The binder covers a largely helical surface of a PIN domain-containing protein from the DPANN group, where nonpolar side chains lie among charged and polar ones.

The target sequence is MSEGRYFYDTNAICEILKGNPAYKERSKAGGSTTLFNLAELNYSLKRQGKERADEQTTDYASCLVDVTVADVLEAMSLRVMRRAFSVPDAIGYVVAKRLGLKFLTGDKEFQGMDNVEFVK

The starting design, a 69-residue minibinder, is SFEDEYQPLLQEALKIGEENDFDEEITEVVEFMASFPIDDFAKEFAESLINFAKQLVQALKDKAEKQKQ

Modelled complex:
Amino acid sequence: MSEGRYFYDTNAICEILKGNPAYKERSKAGGSTTLFNLAELNYSLKRQGKERADEQTTDYASCLVDVTVADVLEAMSLRVMRRAFSVPDAIGYVVAKRLGLKFLTGDKEFQGMDNVEFVK
Amino acid sequence: SFEDEYQPLLQEALKIGEENDFDEEITEVVEFMASFPIDDFAKEFAESLINFAKQLVQALKDKAEKQKQ
């Protein structure tokens, strides 16, 4: 039984919304995300002209997990060493590890890292 | 508007970081948060971002005070 064993980064949510078959089973498994990922998603969808941007973003509100300031500061320290990580991805990676969730991403910069499931 | 509450908090975070020589990490966080068009967001998300900005300011104040001790 998969009860939200994933952390979804913004790109993963975008791919799920596009219906990418590579994410179908991982979407069914359930997952969590942060406020920063949903804010980034909402902005991205609006810049793409998506009429249902708010609805699509709100559909994921039930997946929200809390982020602490400590998580964010730890993520920024990680970014000093890994400059290619986006801010929300660094935060999501730290949060996922703290909560025992597998970080689901298509970003090559995470490929091979512990606690990461990379999907092309 | 949410921007009227949000922007002063972000500016305060930047000021605390500058005054205490906290590193570029604070600037990067604040710039990321500032990139969001918060007045366009659903109320729940805008309020959550403002709430986090308040927590950030308080955490930075606490960090600055601890360094004086």

All structures and effects on binding described here are computed from predictions of the interface, and none is measured. Each mutant is made from, and compared with, the best design so far, called the template.

The first swap, F32W, alters helix 2 of the binder, where Phe32 rests against target Phe36, Val87 and Pro88. When it is put into the binder, predicted affinity holds about level, and the template is retained. Tryptophan meets the same residues, so its larger ring appears to add little.

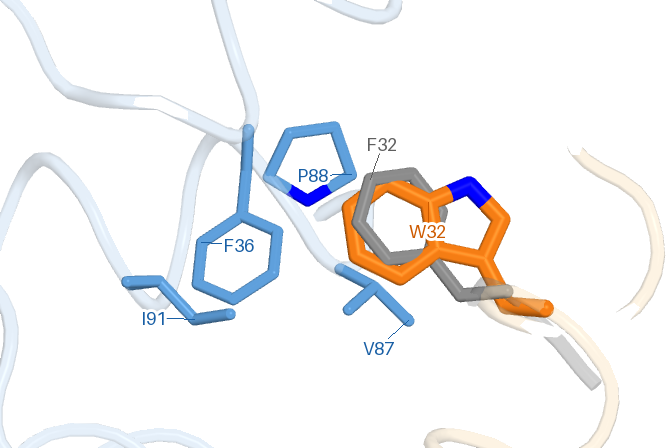
F32W is shown with the old side chain in gray, the new one in orange, and target Phe36, Val87, Pro88 and Ile91 in blue. The close-ups each come from a single predicted structure, whose polar contacts are dashed; the text counts only contacts that most of the models share.

F52H replaces a helix 3 ring that contacts target Phe36, Thr68, Val69 and Val72. Binding is predicted to be far weaker than the template's. Histidine reaches only target Phe36 and Val67, and binder Leu49 loses target Phe36. A smaller, more polar ring probably suits this hydrophobic patch poorly.

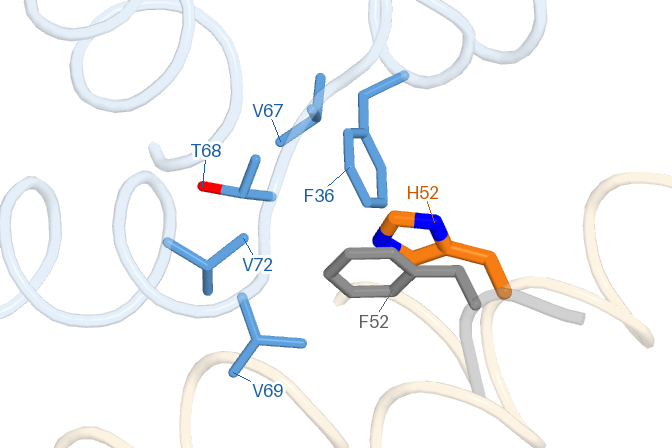
F52H is shown with target Phe36, Val67, Thr68, Val69 and Val72.

I26L changes a helix 2 residue that only grazes target Leu73. Following the swap, the modelled complex is more stable, and this mutant becomes the template. Leu26 lies against target Met76, binder Glu25 gains packing and a salt bridge with target Arg79, and binder Met33 reaches target Phe36. Moving the side chain's branch point may let the helix settle more closely.

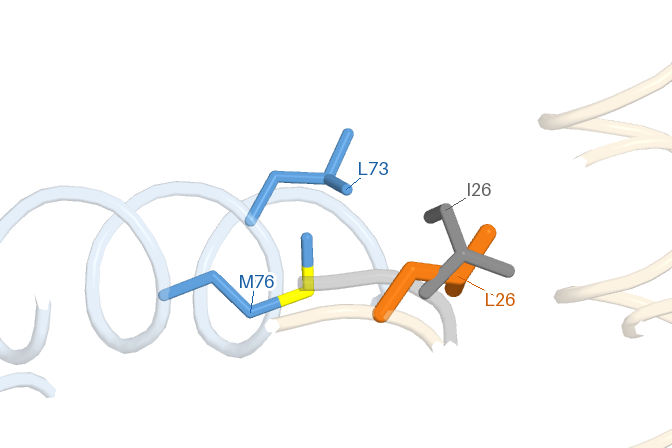
I26L is shown with target Leu73 and Met76.

D23E and F52V come together. Binder Asp23, in a loop, brushes target Val80, while Phe52 contacts target Phe36, Val67, Thr68, Val69 and Val72. The mutant is expected to lose much of its affinity. Glu23 has no lasting partner, Val52 only skims target Leu35 and Phe36, and the recently gained contacts of binder Glu25 and Leu26 disappear. Losing the large ring is a plausible cause, given F52H, although the swaps are not separated.

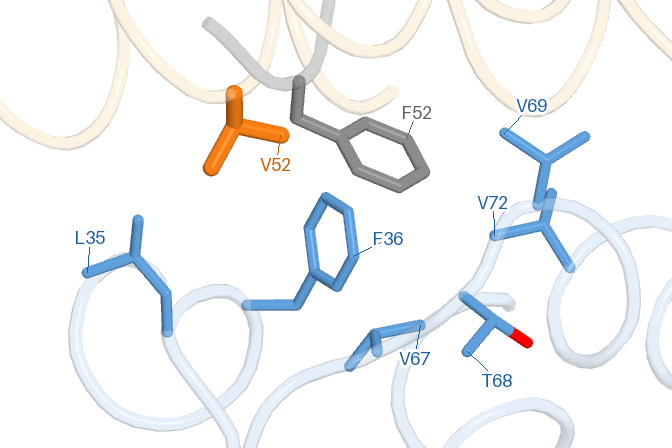
F52V is shown with target Leu35, Phe36, Val69 and Val72.

V29A shortens a helix 2 residue touching target Val72, Met76 and Val87, while F52N replaces the ring beside target Phe36 and Val69. The pair is of interest because it is predicted to impair binding severely. No reliable placement of the binder emerges. Both swaps remove nonpolar surface, but their shares in the loss are unknown.

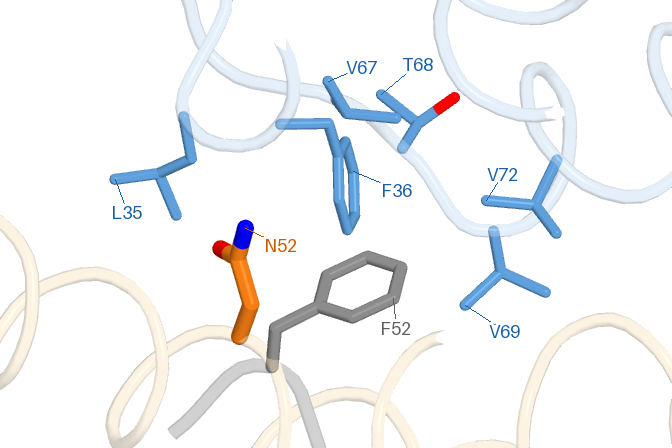
F52N is shown with target Phe36, Val67, Val69 and Val72.

E28W removes a salt bridge from helix 2 to target Arg79, and the accompanying F52W enlarges the ring against target Phe36 and the nearby valines. Owing to these swaps, the computed interaction is greatly reinforced, and both enter the template. Trp28 lies against target Met76, Arg79, Val80 and Arg83. Trp52 keeps target Phe36, Val69 and Val72 and hydrogen bonds to the backbone of Val67. Binder Leu56 gains target Val69, Glu25 trades target Arg79 for Val80, and Leu26 loses target Met76. The indoles probably bury more surface, and Trp52 supplies a hydrogen bond donor that phenylalanine lacks, but neither swap can be credited alone.

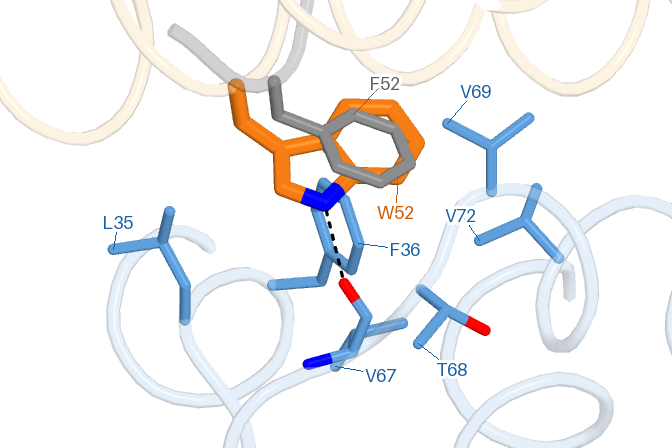
F52W is shown with target Phe36, Val67, Val69 and Val72.

F36Y and A59N alter the binder's own Phe36, a loop residue against target Ala39 and Glu40, and Ala59, on helix 3 against target Val69. When both are introduced, predicted affinity falls sharply. Tyr36 keeps target Ala39 but loses Glu40, and Asn59 still touches target Val69. These small contact changes hardly explain the loss, though burying either new polar group could be costly.

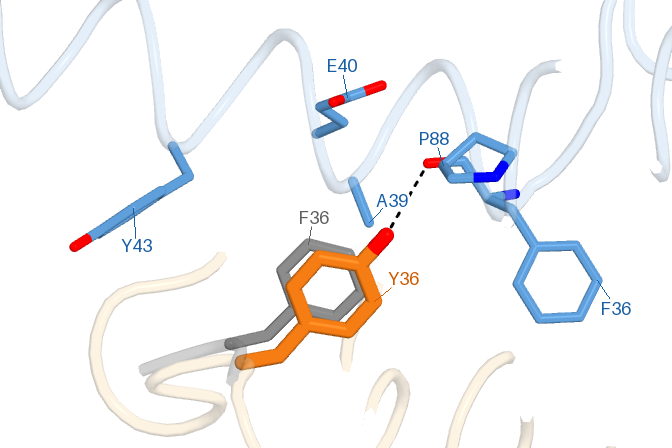
F36Y is shown with target Ala39, Glu40 and Tyr43.

E25Q neutralizes a helix 2 residue lying against target Met76 and Val80. The computed binding is essentially unchanged, and the template keeps Glu25. Glutamine makes the same contacts, suggesting that the charge is dispensable in this template.

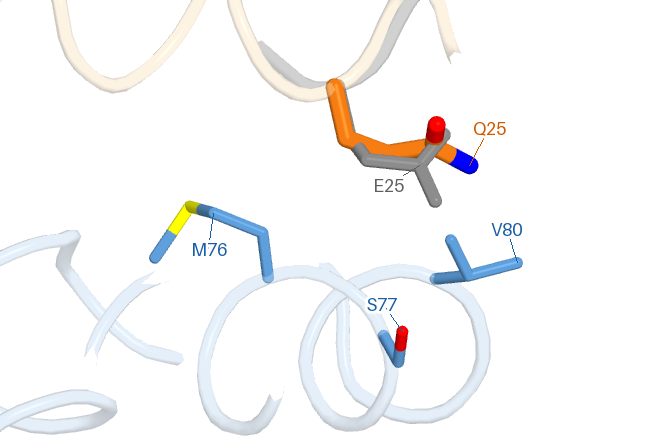
E25Q is shown with target Met76, Ser77 and Val80.

F32W is now made in the template carrying Trp28 and Trp52, where Phe32 still meets target Phe36, Val87 and Pro88. Following the swap, the complex is predicted to be much less stable. Trp32 adds target Ile91, and binder Ala42 and Leu49 gain target Asp54 and Phe36, respectively. However, binder Phe36 loses target Glu40, and binder Phe45 loses target Leu35 and Ala39. The larger ring may shift the binder at the expense of packing elsewhere.

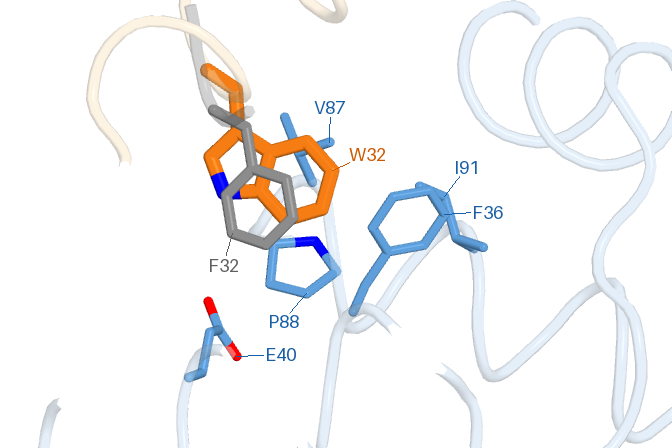
F32W is shown with target Phe36, Glu40, Val87, Pro88 and Ile91.

F36T and F41E replace two rings in the binder's loop: Phe36, against target Ala39 and Glu40, and Phe41, against target Ala39, Asn42 and Tyr43. This mutant is expected to lose a great deal of affinity, and its bound arrangement is uncertain. Removing the aromatic cover around target Ala39 may be responsible, as may the added charge.

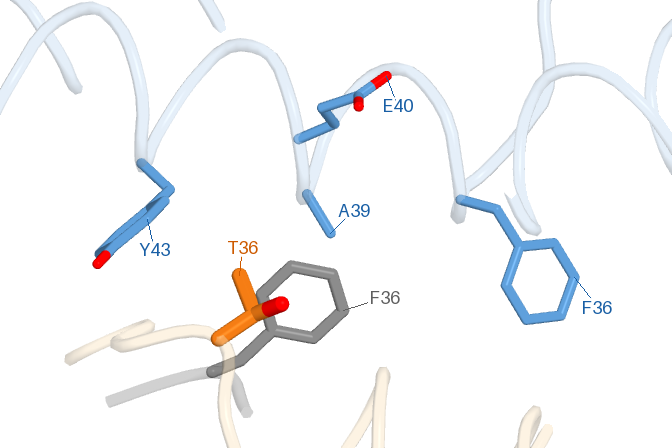
F36T is shown with target Ala39, Glu40 and Tyr43.

A42R and L56V change binder Ala42, a loop residue scarcely in reach of target Lys46 and Asp54, and Leu56, on helix 3 against target Val69. The combination merits attention because it greatly impairs predicted binding. The binder cannot be placed with confidence, so contacts cannot show whether the bulky arginine or the shorter valine matters more.

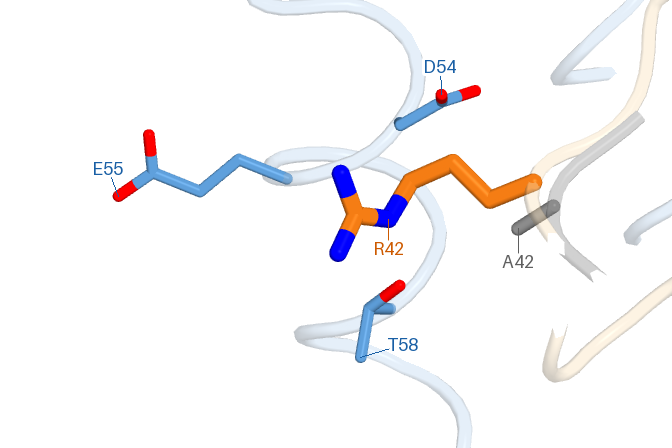
A42R is shown with target Asp54, Glu55 and Thr58.

E25Y puts an aromatic ring where binder Glu25 meets target Met76 and Val80. As a result, the modelled interaction is badly undermined, with no dependable bound arrangement. Since glutamine is tolerated, the difficulty probably lies in the ring's bulk or rigidity rather than the missing charge.

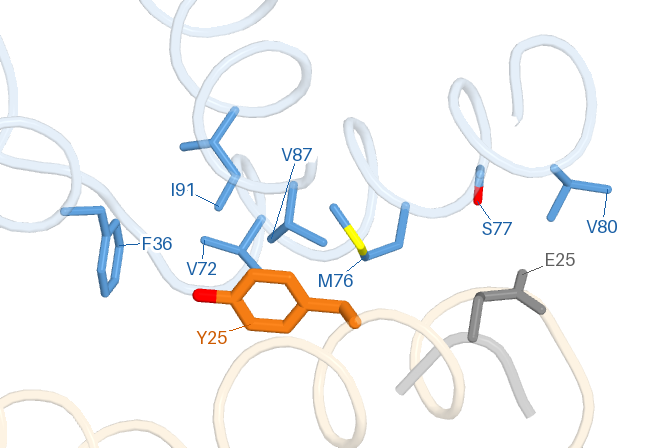
E25Y, laid onto the template's pose, is shown with target Met76, Ser77 and Val80.

E25I replaces the same glutamate, beside target Met76 and Val80, with a branched hydrocarbon. When this swap is made, predicted affinity drops steeply. Isoleucine touches both residues, so the contacts do not explain the drop. Taken together, the swaps here suggest a preference for a flexible side chain with a polar tip.

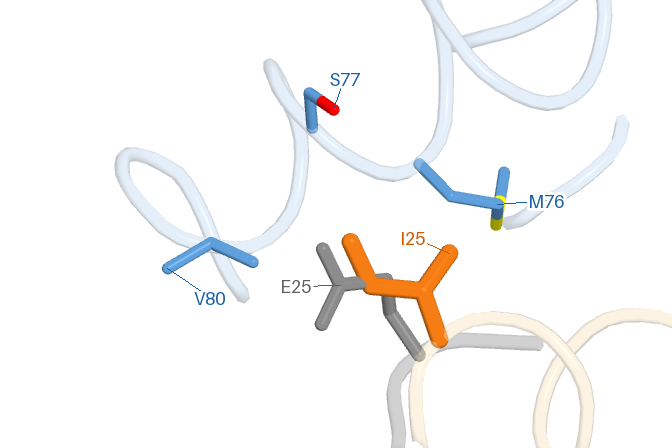
E25I is shown with target Met76, Ser77 and Val80.

F45L trims a helix 3 residue that contacts target Leu35, Leu38, Ala39 and Thr57. Binding is predicted to improve, and the mutant becomes the template. Leu45 touches target Ala39 and Asn42, a narrower footprint that does not itself account for the gain. Leucine may fit more easily against this target helix while remaining hydrophobic.

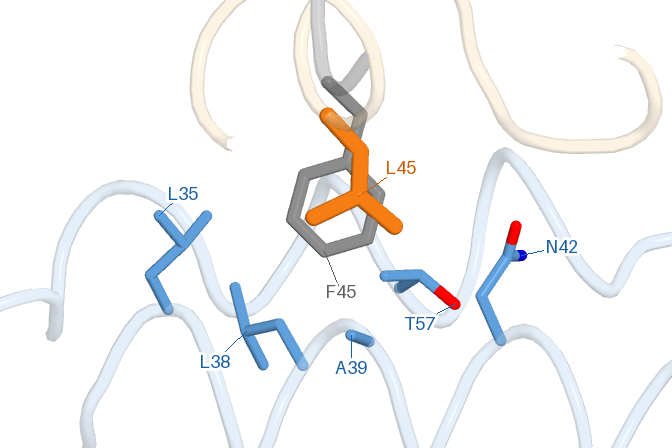
F45L is shown with target Leu35, Leu38, Ala39, Asn42 and Thr57.

A42N and S48Q place amides at binder Ala42, marginally in contact with target Lys46 and Asp54, and Ser48, on helix 3 against target Leu35. Following these swaps, the modelled complex is about equally stable, and neither is kept. The new asparagine grazes target Asp54 and Thr58, and Gln48 stays on target Leu35. Binder Phe41 and Leu49 gain target Asn42 and Phe36, respectively, without evident benefit. Both swapped positions seem to have room for a neutral polar group.

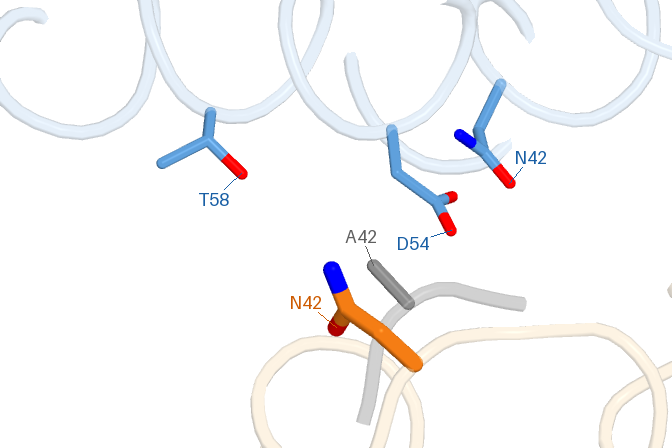
A42N is shown with target Asn42, Asp54 and Thr58.

F32W is made in the template carrying Leu45, again replacing a ring against target Phe36, Val87 and Pro88. The mutant is expected to keep roughly the template's affinity, and Phe32 stays. Trp32 has the same partners, and binder Ala42 gains a backbone hydrogen bond with target Asp54. This template differs only by F45L from the one in which F32W was costly, so the smaller residue at 45 may help the binder accommodate tryptophan.

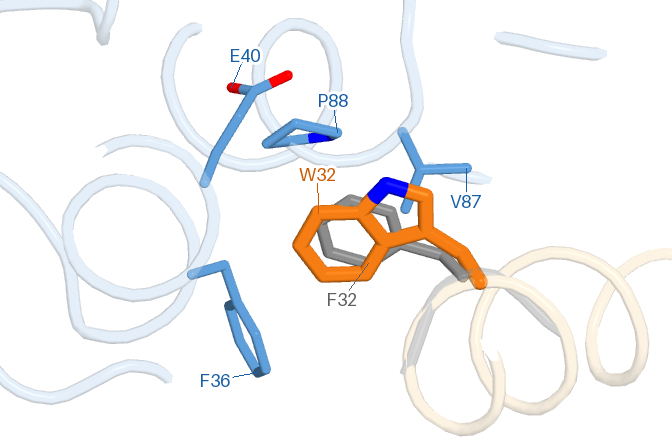
F32W is shown with target Phe36, Glu40, Val87 and Pro88.

The best design overall carries I26L, E28W, F45L and F52W. Its interface is confidently modelled, and it is predicted to bind far better than the starting design.

Its sequence is SFEDEYQPLLQEALKIGEENDFDEELTWVVEFMASFPIDDFAKELAESLINWAKQLVQALKDKAEKQKQ

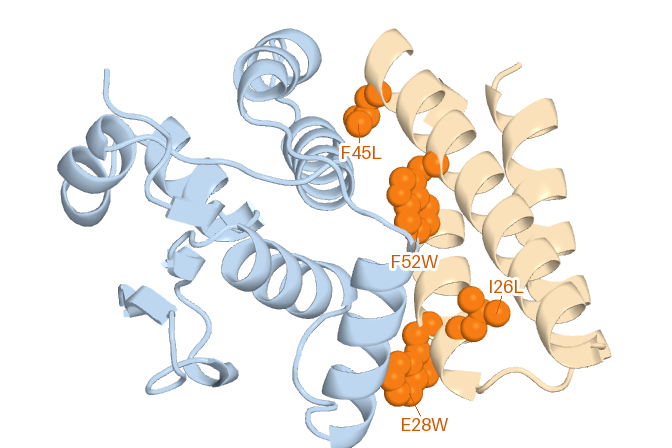
The final complex is shown with the target in pale blue, the binder in pale orange, and side chains that differ from the start as orange spheres.

The predictions favor a binder that lays a broad hydrophobic face on this target. Position 52 appears to need a large aromatic against target Phe36, Val69 and Val72. The greatest predicted gain pairs tryptophan there, bonded to the backbone of target Val67, with tryptophan at 28, across target Met76, Arg79, Val80 and Arg83. Leucine is preferred to isoleucine at binder position 26 and to phenylalanine at 45. Phenylalanine suffices at 32, where tryptophan is neutral or harmful depending on the template, and position 25 suits glutamate or glutamine rather than tyrosine or isoleucine. The predictions also favor keeping binder Val29, Phe36, Phe41, Leu56 and Ala59, without making them smaller or more polar, and avoiding arginine at 42, although that evidence comes only from paired swaps.